The binder covered a patch of β-strands and adjoining loops on an invasion associated locus B family protein from Aliagarivorans, a surface where exposed hydrophobic side chains lay among polar and charged ones. Every structure and outcome here was computed from a modelled interface, and none was measured.

The target sequence, possibly one domain of the protein, was: MLNKLFVLLTAGLMAGQVFAANKQDFESWTLDCQAELCNISQLIMKRDGDMADVIAGISFIQLSEFAVLRLRLAPGIEAKKGVGIKIDQFKALHLPLTGCDERTCELNVKVDAQLLSQMRQGRVMSVAYIHDQQQQSLPVVLHGFDQAYLQLNND

The starting 80-residue minibinder was: MKSEAELLSDLIEAYLFFIDNYEKMSKSEKKKMIKFLKQLEKYLKELIKDEDDDDEEYEMMKEILKDLEKFLKIVEKENK

Helices 1 and 3 of the binder faced the target. Each variant was made from, and compared with, the best design so far, which I call the parent sequence. Residues belong to the binder unless marked as the target's.

The first mutation was M60F, in helix 3, where the methionine rested against the target's F66, V68, V109 and K110. The variant ranked far worse, and no reliable binding pose emerged. A flexible methionine probably fitted between these residues more easily than a rigid ring.

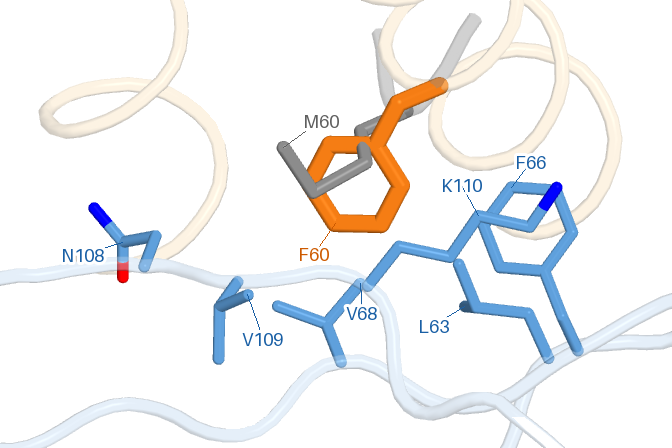
M60F laid onto the parent's pose beside target F66, V68, V109 and K110, with the old side chain gray, the new one orange and target residues blue. These views use one predicted model apiece and draw its polar contacts as dashes; the text goes by what most predictions agree on, which may be fewer bonds.

E63D shortened a helix 3 glutamate that lay along the target's L63, E65 and F66 and hydrogen-bonded to the backbone of that E65. Predicted binding was much weaker, with no dependable pose. The charge was unchanged, so the loss of reach, or aspartate's poorer fit in a helix, may have been responsible.

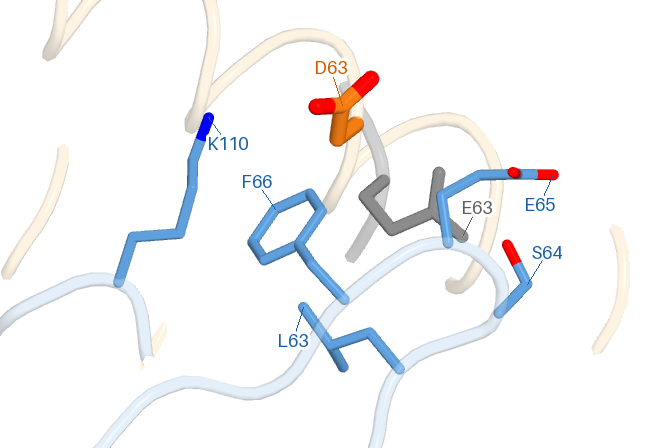
E63D with target L63, S64, E65, F66 and K110.

Y22G removed a helix 1 tyrosine that leaned on the target's Q34. This ranked better and became the parent sequence. The glycine only grazed that glutamine, but the binder shifted, bringing L8 against the target's F66 and V68 and I12 against its I61, while a few contacts elsewhere were lost. Removing the ring may have let helix 1 settle onto the hydrophobic patch.

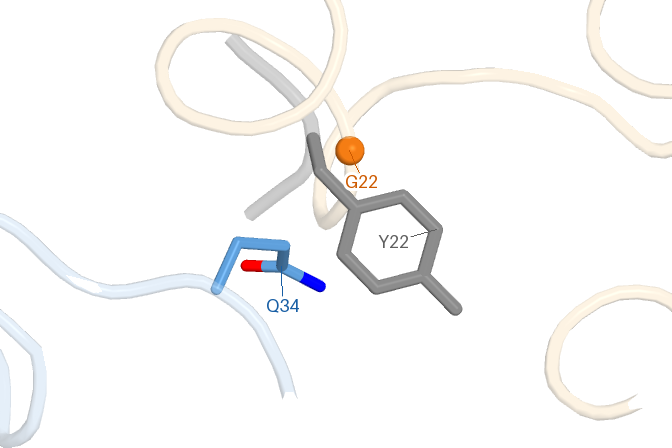
Y22G with target Q34.

G22Y and I74N came together, restoring the tyrosine beside the target's Q34 and replacing a helix 3 isoleucine that touched its E36 and L37. The pair was expected to hurt badly, and the model could not place the binder with confidence. Since the starting design had docked with Y22, suspicion fell on the polar asparagine facing the target's leucine, though the tyrosine probably cost something too.

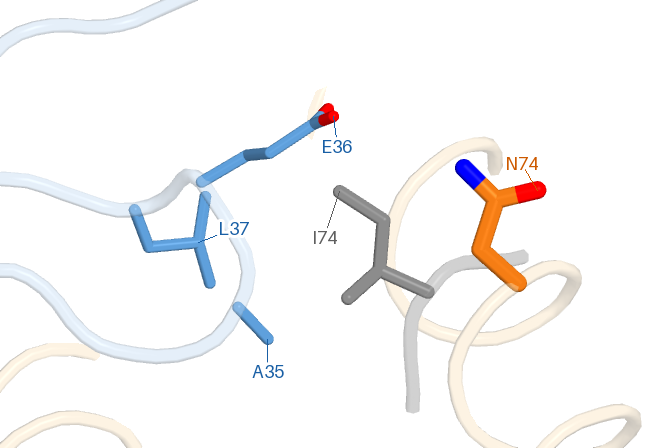
I74N with target A35, E36 and L37.

The next variant combined L16F with K66W. L16, in helix 1, sat against the target's N39, I61 and R70, and K66, in helix 3, against its E65. It ranked far worse. The phenylalanine touched the target's S59, I61 and R70, the tryptophan found no steady partner, and S9 lost its hydrogen bond to the target's E106. The ring at 16 may have displaced helix 1, but either mutation could have contributed.

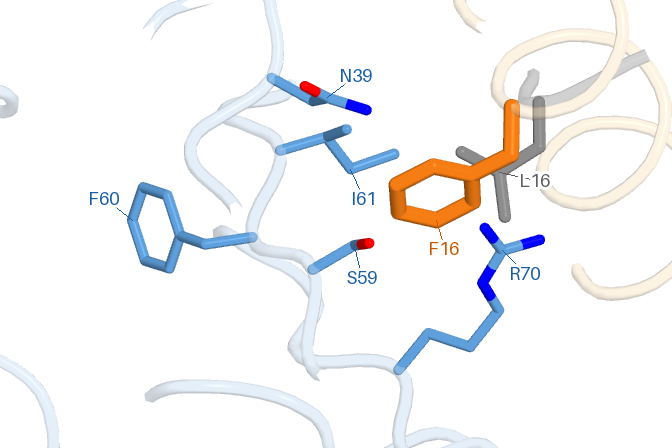
L16F with target N39, S59, I61 and R70.

L16Y changed the same leucine, alongside E23K at a helix 1 glutamate that only brushed the target's N22 and Q34. This variant was predicted to bind much more weakly. K23 reached the target's Q34, but Y16 kept only its N39, and Y15 came off its I61. Poorer hydrophobic packing was a plausible cause, although the two mutations were not separated.

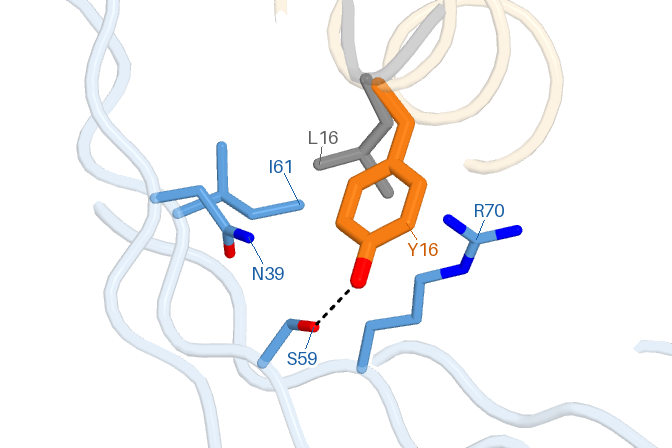
L16Y with target N39, S59, I61 and R70, the old binder laid onto the new pose.

A5I and G22W enlarged two helix 1 residues that had made only marginal contact, with the target's T98 and Q34 respectively. The ranking fell steeply, and no credible pose was found. A bulky ring at 22 might have undone the benefit of removing the tyrosine, though the isoleucine's share was unknown.

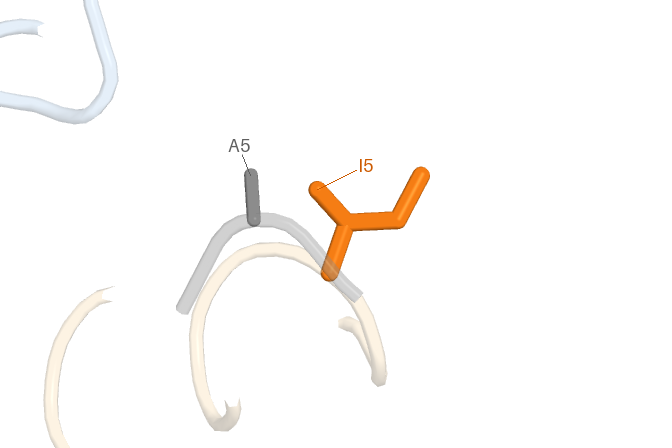
A5I laid onto the parent's pose, with no target residue near enough to be drawn.

L16H, on its own, replaced the leucine lying against the target's N39, I61 and R70. It was expected to hurt a great deal. The histidine hydrogen-bonded to the target's N39 and R70 but gave up the leucine's packing. Apparently those polar bonds could not make up for a well-fitted aliphatic side chain.

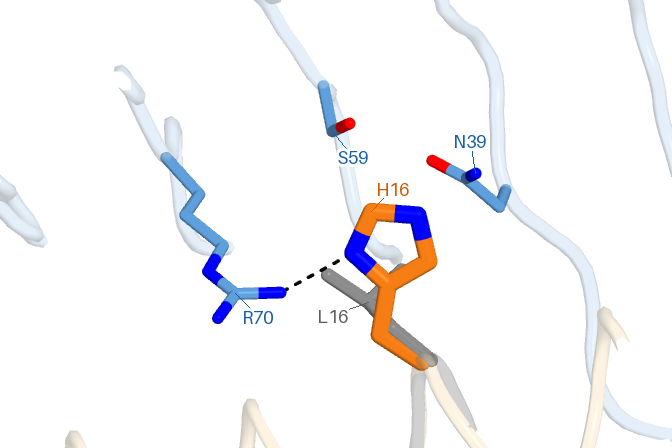
L16H with target N39, S59 and R70, the old binder laid onto the new pose.

D67L and K70P both changed helix 3. D67 lay along the target's L63 to E65 loop, hydrogen-bonding to S64 and the loop's backbone, while K70 just reached that serine. The variant ranked worse. L67 touched only the target's L63, P70 had no stable contact, and the binder shifted, making new contacts through helix 1. Leucine could not supply the aspartate's hydrogen bonds, and proline tends to distort helices, so either might explain the drop.

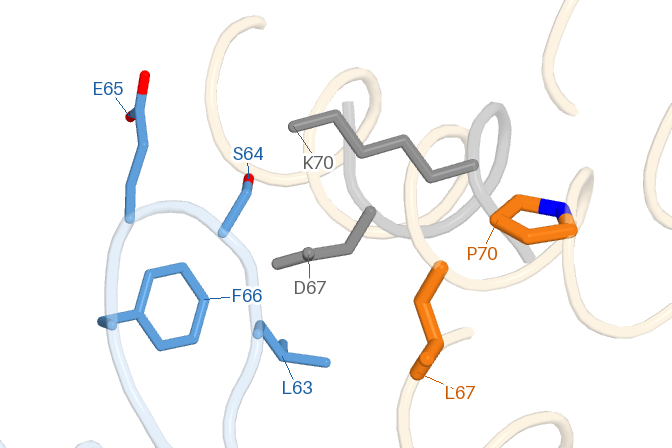
D67L and K70P with target L63, S64, E65 and F66.

I19V trimmed a helix 1 isoleucine that touched the target's D32, Q34, L37, C38 and N39. Predicted binding was tighter, and the mutation joined Y22G in the parent sequence. The valine kept only the target's D32 and L37, but Y15 gained a hydrogen bond to the backbone of its C38, and K70 one to its S64. The smaller side chain perhaps let the helix sit closer to the strand.

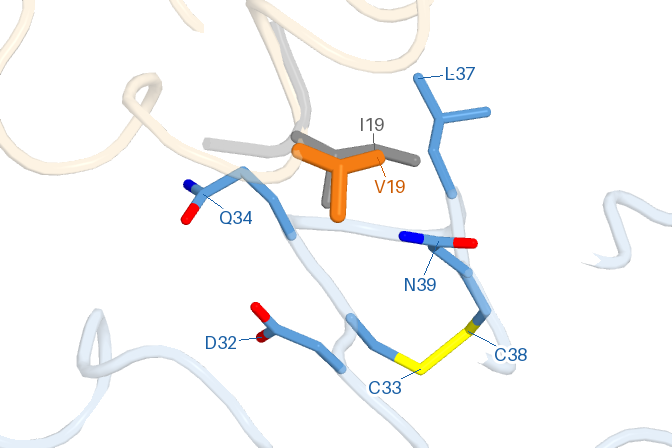
I19V with target D32, Q34, L37, C38 and N39.

E13K reversed the charge of a helix 1 glutamate that was in faint contact with the target's R70. The ranking was essentially unchanged, so the parent sequence stayed. The lysine lay along that arginine and formed a salt bridge with the target's E106, while I12 lost touch with the arginine. Gain and loss may have cancelled.

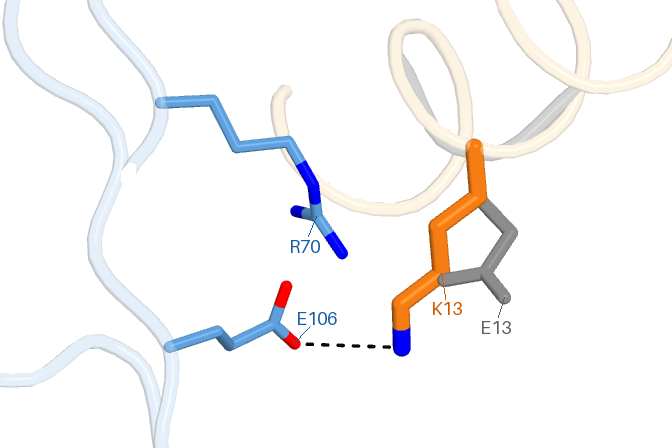
E13K with target R70 and E106.

L16Y was then paired with E78W. The leucine now touched the target's N39, S59, I61 and R70, and E78, near the end of helix 3, touched its A35. The result ranked far worse. W78 spread over the target's Q34 and A35, but Y16 kept just a glancing contact with its R70. Losing the leucine's fit again seemed the likelier cause, though this was not isolated.

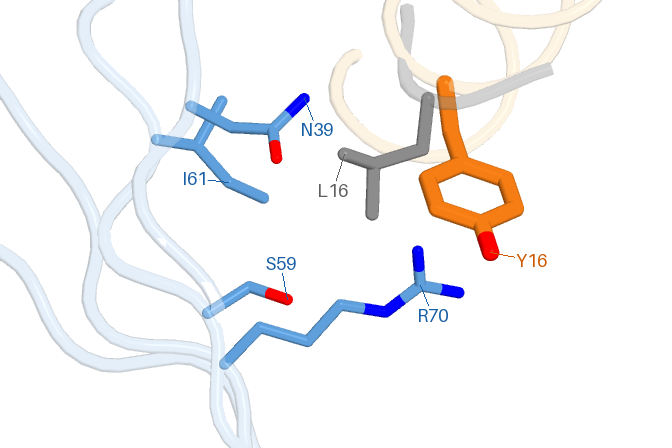
L16Y with target N39, S59, I61 and R70.

D67L with I74N replaced both the aspartate bonded to the target's S64 and E65 and the isoleucine against its E36 and L37. Much weaker binding was predicted, without a trustworthy pose. Helix 3 had presumably lost a polar anchor and a hydrophobic one at once.

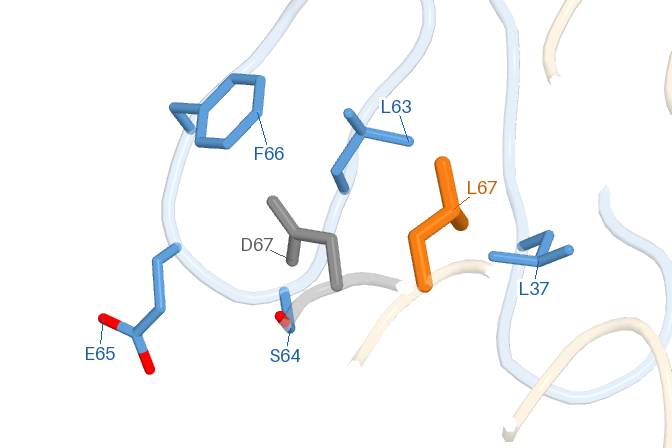
D67L with target L37, L63, S64, E65 and F66.

E13V and L16W altered the glutamate at the edge of the target's R70 and the leucine against its N39, S59, I61 and R70. They were expected to hurt severely, and the binder had no convincing placement. Position 13 had already tolerated a charge reversal, making tryptophan's poor fit at 16 the stronger suspect.

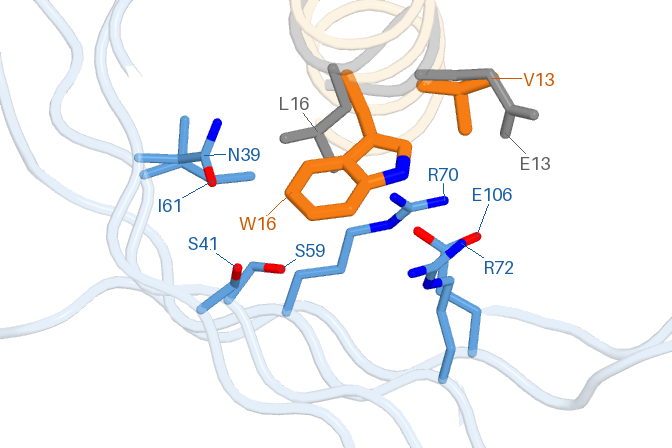
L16W and E13V with target N39, S59, I61, R70 and E106.

L8A was combined with M60F. L8, in helix 1, touched the target's F66 and V68, and M60 its F66 and K110. This variant ranked far worse. The alanine made no lasting contact and I12 left the target's R70, while F60 kept the methionine's partners. The contact list therefore did not explain any harm from the ring, but M60F had already ranked far worse alone, so the drop could not be pinned on L8A.

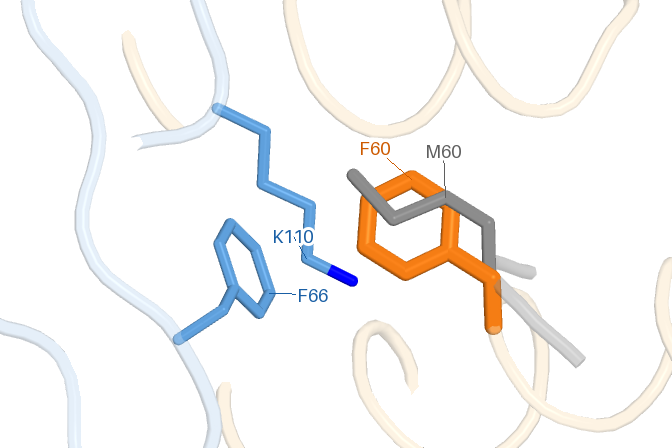
M60F with target F66 and K110.

I12V and E13D shortened neighbours in helix 1: an isoleucine against the target's I61, V68 and R70, and the glutamate that skimmed that arginine. The variant was predicted to bind more tightly, and both mutations entered the parent sequence. V12 kept the same partners, D13 formed a salt bridge with the target's R70 despite lying near its E106, and the backbone of S9 also bonded to the arginine. Better engagement of that arginine probably outweighed a few contacts lost elsewhere, but neither mutation could be credited alone.

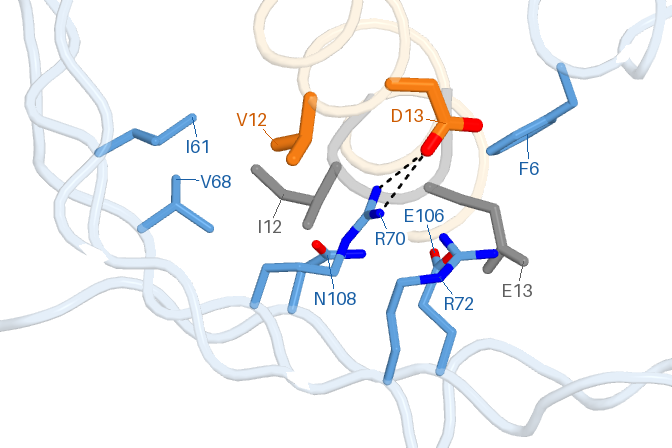
I12V and E13D with target I61, V68, R70 and E106.

L16V and I64V shortened the leucine, by now against the target's N39 and S59, and a helix 3 isoleucine against its F66. The pair ranked far worse. V64 kept its partner, whereas V16 traded the leucine's partners for the target's I61. Position 16 may have needed leucine's particular shape, with smaller no better than larger, although I64V could have contributed.

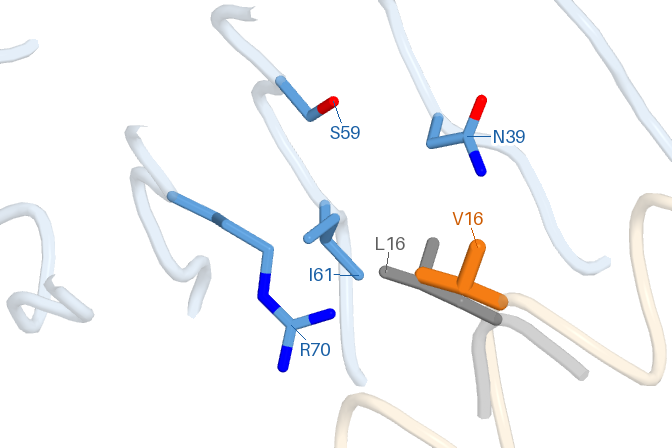
L16V with target N39, S59, I61 and R70.

The best design overall carried I12V, E13D, I19V and Y22G. It ranked far better than the start and had a confidently modelled interface.

Its sequence was: MKSEAELLSDLVDAYLFFVDNGEKMSKSEKKKMIKFLKQLEKYLKELIKDEDDDDEEYEMMKEILKDLEKFLKIVEKENK

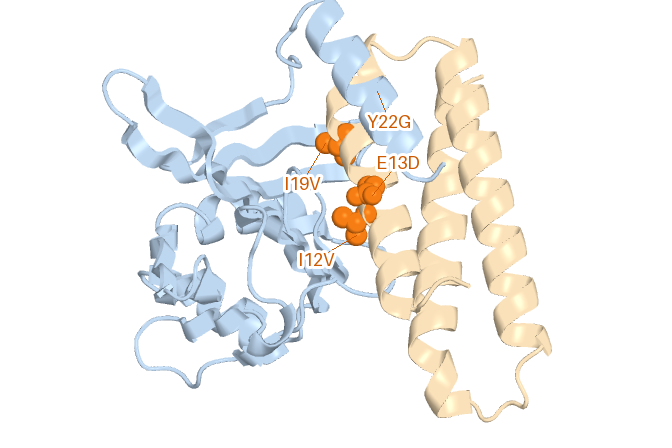
The whole final complex, with the target pale blue, the binder pale orange and side chains that differ from the start shown as orange spheres.

For this target, the predictions favored a helix 1 with compact side chains on the strands: valine at 12 over the target's I61 and V68, valine at 19 against its D32 and L37, and glycine at 22. Leucine was preferred at 16, since every variant replacing it ranked far worse, although only histidine was tested alone. Aspartate at 13 suited the target's R70, at least alongside V12. L8 against the target's F66, and Y15 across its L37, I61 and L63, also carried the modelled interface.

On helix 3, the predictions favored flexible methionine at 60 beside the target's F66 and the full length of glutamate at 63. With less direct evidence, they also favored aspartate at 67 to hydrogen-bond to the loop around the target's S64, and a hydrophobic residue at 74 against its L37. They argued against rings at 16, 22 and 60, probably against proline within helix 3, and against assuming that a new hydrogen bond or salt bridge would by itself improve a design.